The target is a decapping nuclease from Caenorhabditis, an enzyme that acts on the capped ends of RNA; the sequence here may be only one domain of it. The binder is a 78-residue minibinder.

Target sequence: MTKAPIDFEEEWSKISNGTLEIKWFYFPTTQSLKVDIDKIQEVKIQSQARSYAKNWGSGDFTTWWACDMKRNFRSHPERFYNVKVDIGETFKKGFTVHELDTFLVALRRWLKIQNIVFE

Starting binder: SKERKKKIKKQIFETKIKFSLKLIYLKVEHATMIEELKKKGASEKELKDDKKKYKSQVDEAKEKEKEMLKKLKEKLKQ

Here is the predicted structure of the unmutated complex.
Amino acid sequence: MTKAPIDFEEEWSKISNGTLEIKWFYFPTTQSLKVDIDKIQEVKIQSQARSYAKNWGSGDFTTWWACDMKRNFRSHPERFYNVKVDIGETFKKGFTVHELDTFLVALRRWLKIQNIVFE
Amino acid sequence: SKERKKKIKKQIFETKIKFSLKLIYLKVEHATMIEELKKKGASEKELKDDKKKYKSQVDEAKEKEKEMLKKLKEKLKQ
């Protein structure tokens, strides 16, 4: 049994074999959401230092946020990022990223669209 | 004056975030370009030229941030 190489992994996400796994996604089970990177239409990125996002779920019915209970309470929020991916579904899929540069390099290897929006 | 200082402090905060994201953008573009150049069998000179371009872009962004923050900090003292 062989495993695909891992391009990126941290607490809240994993990229491997063209798949973005968003950890801690489903309420209340905490099951991961697996996203085919080929279906991503847009990626939006915002510093946690200047953004608010729900710790888990949706507050504005536009984005479902994977669980991160520290998202709005970090002592160094400028070191963390809120990332949203749009795969053409009703809800955008939101999650925390810490090592943003490494995450984006890994994502760019599979991403067919070029627009990554920094807000 | 209290409201003015609050607005300036917010502008300083926003400026720092803006440039931190710009630097990440530049780093990702550079890393992506180096991967593409290596796949194409680019020469060491081509790789070095791209690294020099990246360093120049980073230096320019840092200098621009320094200038903007200096102006805002001067306004905060008035």

Every structure here is modelled, and every verdict on binding is a computed estimate, not a measurement.

In the starting model, one face of the binder's first helix makes all the contacts. Near its beginning, F13 lies against target A49 and R50, I17 also rests on R50, and E14 forms a salt bridge with R50. Midway, L21 meets target Y81 and F118, Y25 also covers F118, and I24 reaches Y81, L100 and D101. Further along, V28 sits among target D101, L104 and V105, with A31 touching V105. Charged pairs flank this greasy strip: binder K27 with target D101, E29 with R108, and E35 with R109. Each step below changes the parent, meaning the best design so far, and is judged against it.

Step 1 combines F13Y, I17T and T32I. In the parent, F13 covers target A49 and R50, I17 lies on R50, and T32 only grazes R108. The trio is expected to hurt binding badly, so the parent stays. The model no longer places the binder reliably, leaving no new contacts to compare. One plausible factor is that F13Y and I17T both add a polar hydroxyl where the parent has purely greasy side chains.

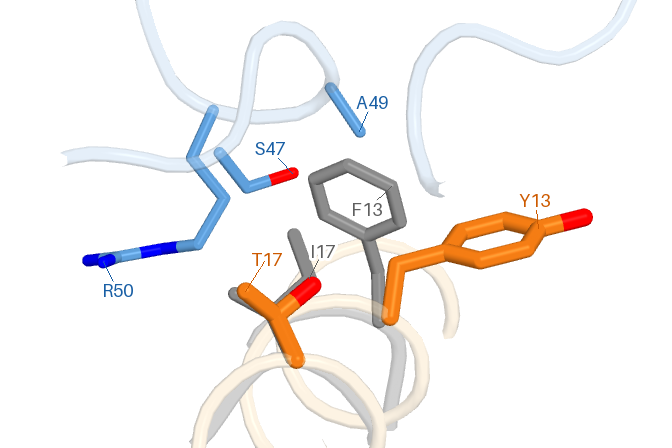
Close-up of F13Y and I17T near target S47, A49 and R50, with the old side chains gray, the new ones orange and the target's residues blue. Throughout, dashed lines are the polar contacts of just the one model drawn; some don't hold up in repeat predictions, and the text doesn't count them.

Step 2 brings I17E, L21H and V28F. The old I17 touches target R50, L21 covers Y81 and F118, and V28 nestles against D101, L104 and V105. Predicted binding is far weaker, and the parent is kept. Again no trustworthy placement emerges. Swapping greasy L21 for a more polar histidine probably suits the Y81 and F118 surface poorly, but the three replacements can't be separated.

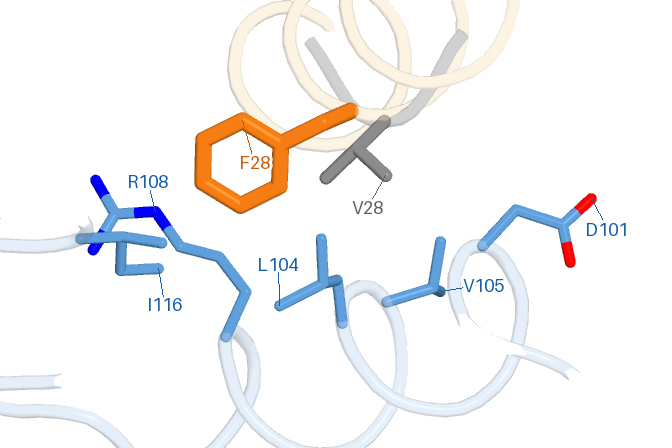
V28F beside target D101, L104, V105, R108 and I116.

Step 3 tests E14K, Y25F and V28L. E14 holds a salt bridge to target R50, Y25 rests on F118, and V28 fills its place by D101, L104 and V105. This set, too, is expected to hurt a great deal, and none of it is carried forward. The binding pose is lost. The clearest suspect is E14K, which would set a positive charge near the positive charge of R50.

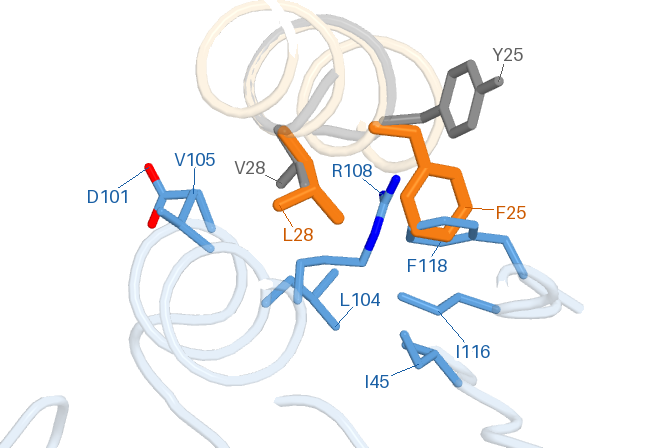
V28L and Y25F, laid onto the earlier design's pose, near target I45, D101, L104, V105, R108, I116 and F118.

Step 4 makes F13D, Y25Q and V28E together. All three parent residues offer greasy or aromatic surface: F13 to target A49 and R50, Y25 to F118, V28 to D101, L104 and V105. Predicted binding drops sharply, and the parent remains. With no dependable pose, the contacts themselves explain little, but V28E likely places a negative charge close to negative D101 and greasy L104 and V105.

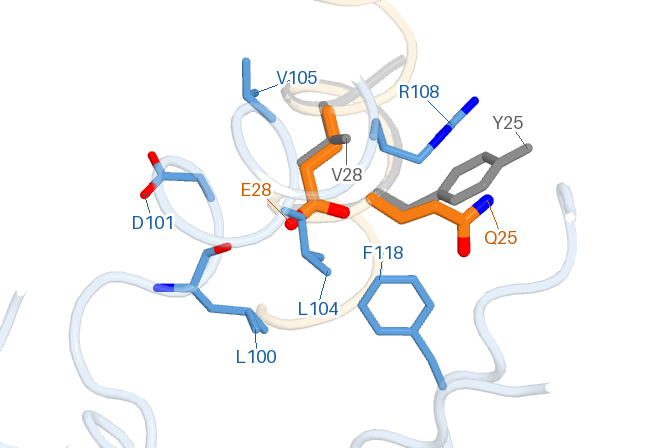
V28E and Y25Q, laid onto the earlier design's pose, near target L100, D101, L104, V105, R108 and F118.

Step 5 joins V28I, A31L and E35Q. Here V28 contacts target D101, L104 and V105, A31 lies on V105, and E35 pairs with R109 through a salt bridge. The combination is expected to be much worse than the parent, which stands. No reliable pose survives. E35Q removes the charge needed for the R109 pair, while the other two add bulk; which matters most is unknown.

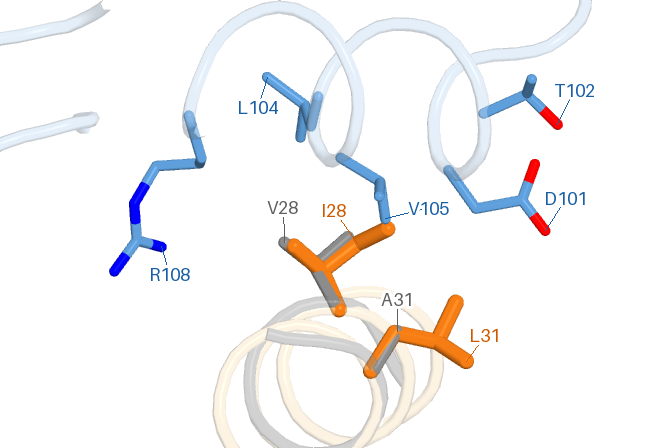
V28I and A31L, laid onto the earlier design's pose, near target D101, T102, L104, V105 and R108.

Step 6 places E14Y, I17D and Y25M in one design. The parent's E14 bridges to target R50, I17 packs against that same residue, and Y25 covers F118. Predicted binding is weaker, though this time the binder keeps its place; the parent is retained. D17 gains a hydrogen bond to target S47 and a salt bridge to R50, Y14 lies on R50, and M25 still meets F118. Elsewhere, binder I24 loses its contact with Y81. The new polar contacts may not repay the greasy surface given up at 17.

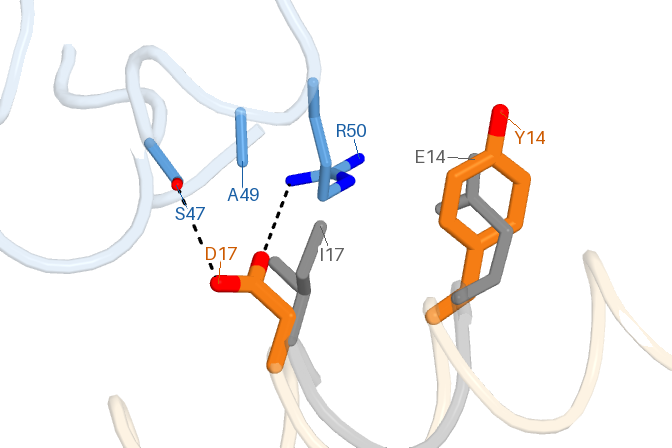
I17D and E14Y beside target S47, A49 and R50.

Step 7 pairs L21F with A31T. L21 touches target Y81 and F118, and A31 touches V105. This pair is expected to help, and both replacements enter the parent. F21 now spreads over target I45, Q46 and S47 as well as Y81 and F118, while T31 keeps its contact with V105. Binder E14 also packs against R50, and I17 reaches S47. The larger aromatic ring probably accounts for the wider contact at 21, though the gain belongs to the pair.

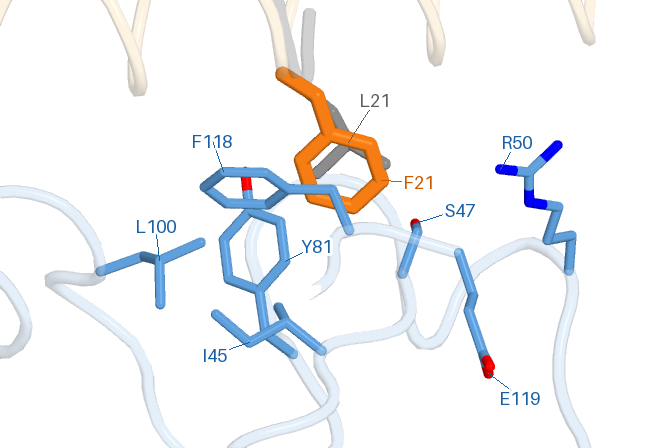
L21F near target I45, S47, R50, Y81, L100, F118 and E119.

Step 8 continues from there with T31V and T32L. T31 rests on target V105; T32 has only a slight contact with R108. Predicted binding is stronger again, so V31 and L32 join the parent. V31 holds the same contact with V105, and L32 now packs firmly against R108. Leucine's larger side chain can cover the carbon-rich part of an arginine, a likely contribution that this joint test doesn't isolate.

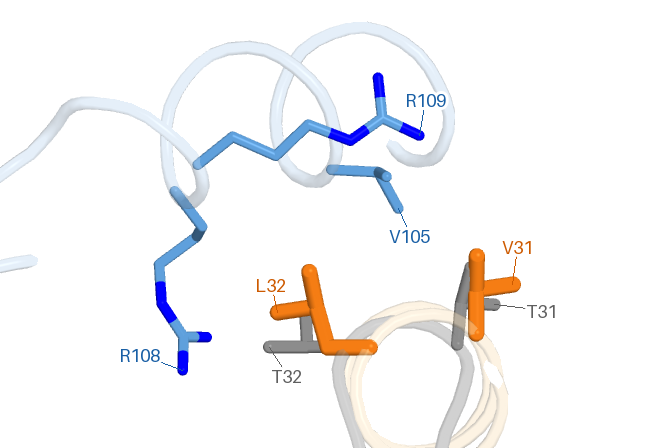
T32L and T31V beside target V105, R108 and R109.

Step 9 introduces S20Q, L23F and K40E. None of the three parent residues has a steady contact with the target. The result is essentially level with the parent, which is left as it is. Q20 does make new contacts: hydrogen bonds to target Y81 and to the backbone of E78, plus packing on Y81. Positions 23 and 40 still touch nothing steadily. Perhaps the gain at 20 is offset by a cost elsewhere, but the contacts don't show one.

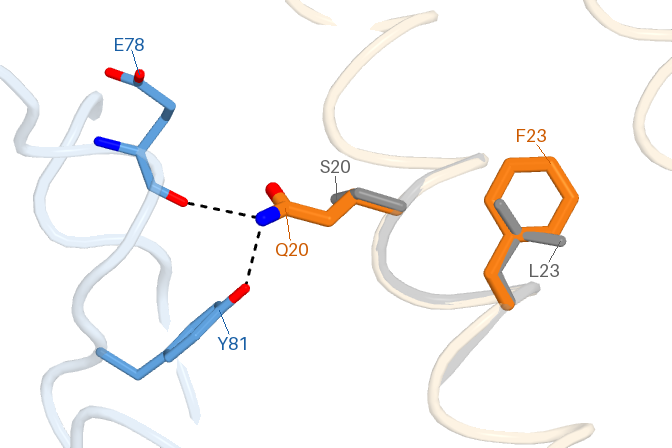
S20Q and L23F near target E78 and Y81.

Step 10 shortens two side chains, with V28A and E35D. V28 packs against target D101, L104 and V105, while E35 forms its salt bridge with R109. Predicted binding is far weaker, and the parent carries on. A28 keeps only faint contact with L104, V105 and R108, and D35 merely brushes R109. Both side chains now seem too short to fill their old roles.

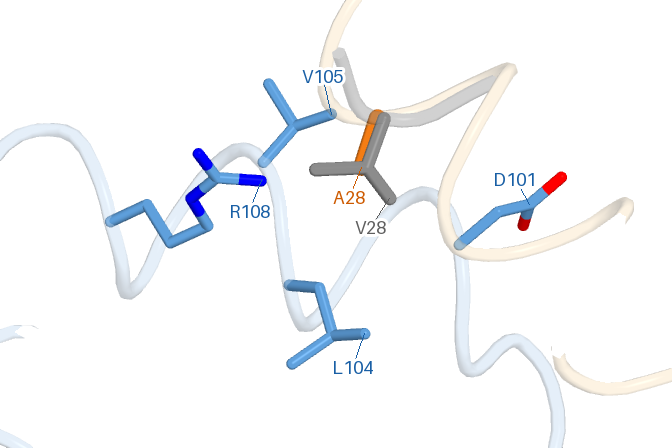
V28A beside target D101, L104, V105 and R108.

Step 11 trims the start of the interface with E14A and I17V. E14 packs against target R50 and bridges to it, and I17 lies on S47 and R50. The pair is expected to hurt, so neither replacement is kept. A14 has only a trace of contact with R50, and V17 holds R50 but loses S47. Alanine has no charge to offer the arginine, and valine is smaller than isoleucine, so both changes may contribute.

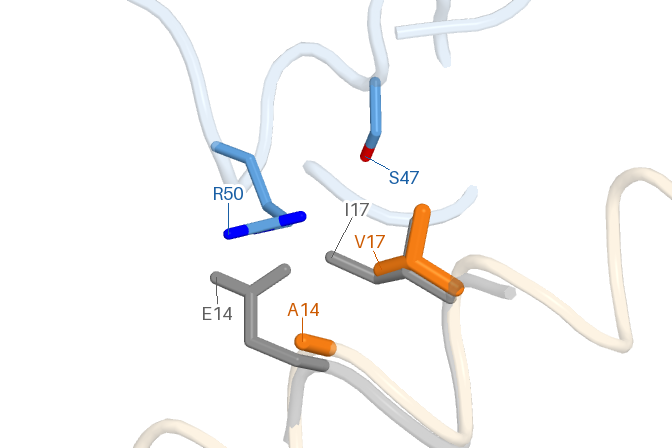
I17V and E14A near target S47 and R50.

Step 12 sets K5E, F13K and V28F together. K5 has no steady target contact, F13 covers target A49 and R50, and V28 sits against D101, L104 and V105. The prediction is much worse binding, and the parent is unchanged. The pose can't be trusted, so there are no contacts to read. F13K would bring a positive charge toward positive R50, a likely penalty, with V28F an equally open suspect.

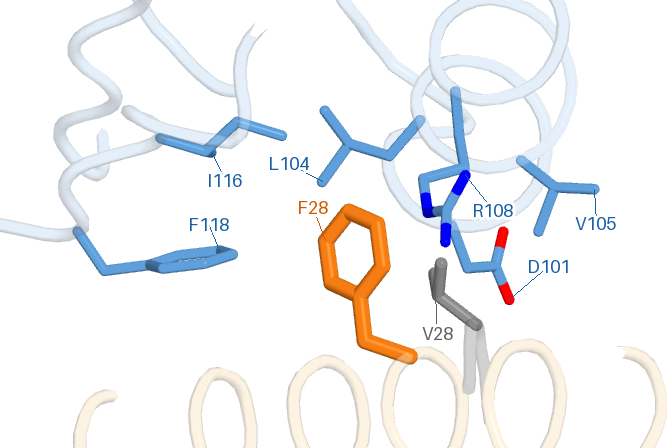
V28F near target D101, L104, V105, R108, I116 and F118.

Step 13 applies E14Y and I17D, now without a change at 25. E14 packs on and bridges to target R50, while I17 contacts S47 and R50. Predicted binding is weaker, and the parent keeps both original residues. D17 takes up a salt bridge with R50, but Y14 hardly meets that arginine, and binder F21 loses S47. Moving the negative charge from 14 to 17 seems to be a poor trade, since it also costs greasy contact.

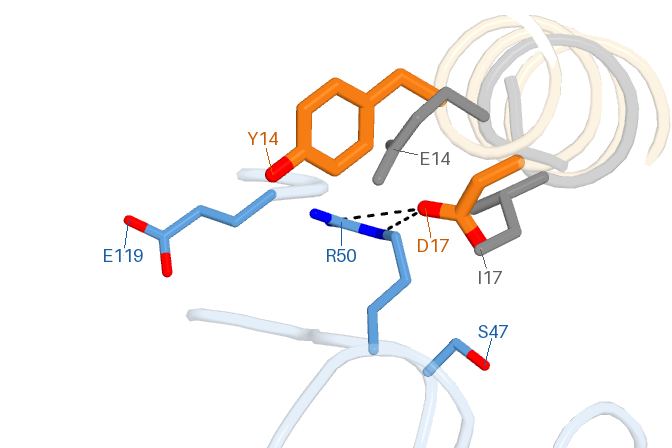
I17D and E14Y beside target S47, R50 and E119.

Step 14 couples E14W with V28I. E14 supplies the salt bridge to target R50, and V28 packs against D101, L104 and V105. The pair is expected to hurt severely, and the parent holds. No dependable pose remains. Tryptophan can't replace glutamate's charge opposite R50, but V28I may share the blame.

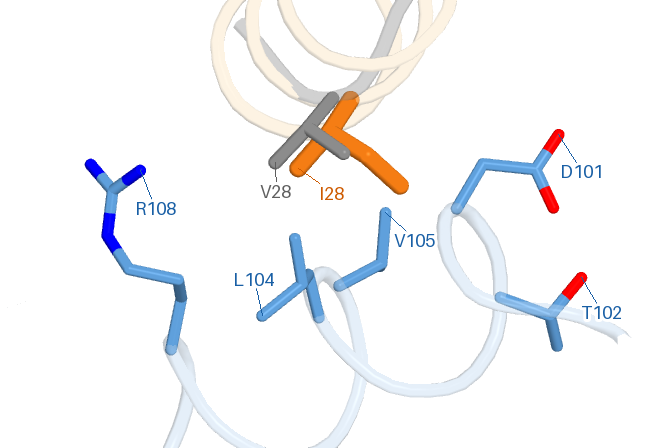
V28I, laid onto the earlier design's pose, near target D101, T102, L104, V105 and R108.

Step 15 combines F13L, S20Q and K52N. F13 lies on target A49 and R50, whereas S20 and K52, the latter in the binder's second helix, have no steady contact. Predicted binding is stronger, and all three replacements are carried forward. L13 touches A49 and R50 only lightly. Q20 hydrogen-bonds to Y81 and to the backbone of E78 and packs on Y81, while N52 stays clear of the target. Q20's polar contacts are a plausible source of the gain, but no replacement is tested alone.

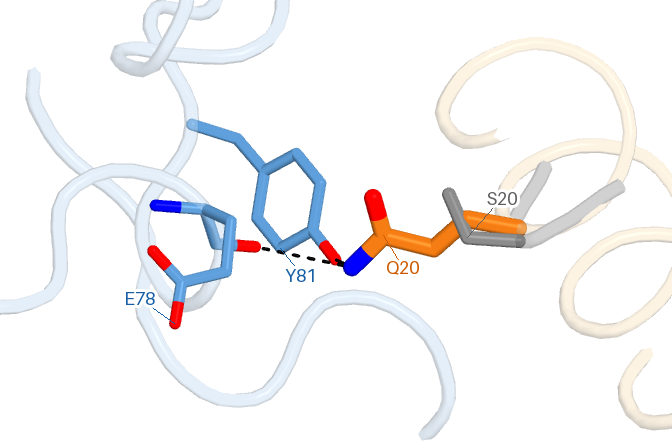
S20Q beside target E78 and Y81.

Step 16 tries E14M, Q20I and F21H. E14 packs on and bridges to target R50; Q20 has its hydrogen bonds to Y81 and the E78 backbone; F21 spans I45, Q46, S47, Y81, L100 and F118. Predicted binding is far weaker, so the parent stays. M14 still packs on R50 without the salt bridge, I20 scarcely meets Y81, and H21 keeps only F118. Binder I24 also loses Y81. The smaller, more polar ring at 21 likely gives up much of the greasy contact, alongside the lost polar bonds.

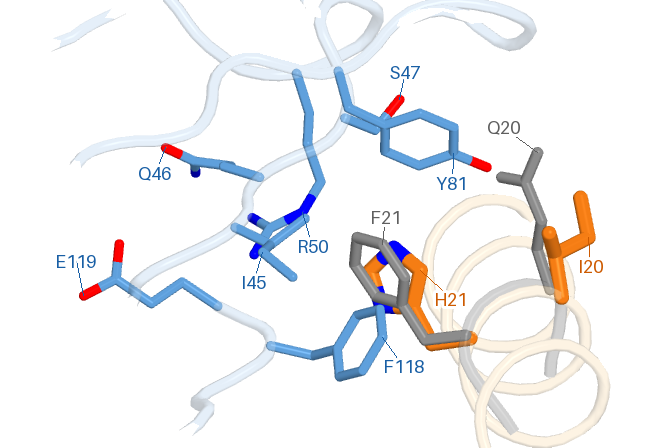
F21H and Q20I near target I45, Q46, S47, R50, Y81, F118 and E119.

The best design overall is therefore the one from step 15. It carries F13L, S20Q, L21F, A31V, T32L and K52N relative to the start, and its predicted binding is much stronger.

Final binder: SKERKKKIKKQILETKIKFQFKLIYLKVEHVLMIEELKKKGASEKELKDDKNKYKSQVDEAKEKEKEMLKKLKEKLKQ

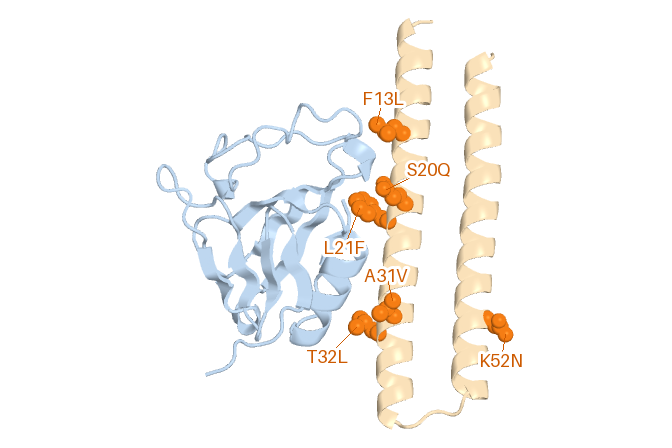
The whole final complex, with the target pale blue, the binder pale orange and the side chains that differ from the start shown as orange spheres.

What the predictions favor is a single helix with a greasy centre and well-placed charges. Position 21 wants a large aromatic side chain: phenylalanine spreads across target I45 to S47, Y81, L100 and F118, while both sets containing histidine there fare far worse. Position 28 seems to want valine against D101, L104 and V105. Alanine, leucine, isoleucine, phenylalanine and glutamate all appear in much weaker designs, though always with other replacements. Position 17 favors isoleucine; even an aspartate that bridges to R50 comes with weaker predicted binding.

Around that core, glutamate at 14 answers target R50, and no set that replaces it does better. Glutamate at 35 likewise suits R109, with the same caution about shared tests. K27 and E29 keep their salt bridges to D101 and R108 throughout the final model, but neither is ever varied. At 20, glutamine can reach Y81 and the E78 backbone, although its benefit shows in only one of two sets. Valine at 31 and leucine at 32 suit V105 and R108, and tyrosine at 25 is best left covering F118, since no set that changes it improves on the parent. Position 13 tolerates leucine, while sets with tyrosine, aspartate or lysine there do much worse.

The things to avoid are positive charge facing R50, negative charge beside D101, and polar or undersized side chains along the greasy strip. A new hydrogen bond or salt bridge is not enough if it costs that strip its cover.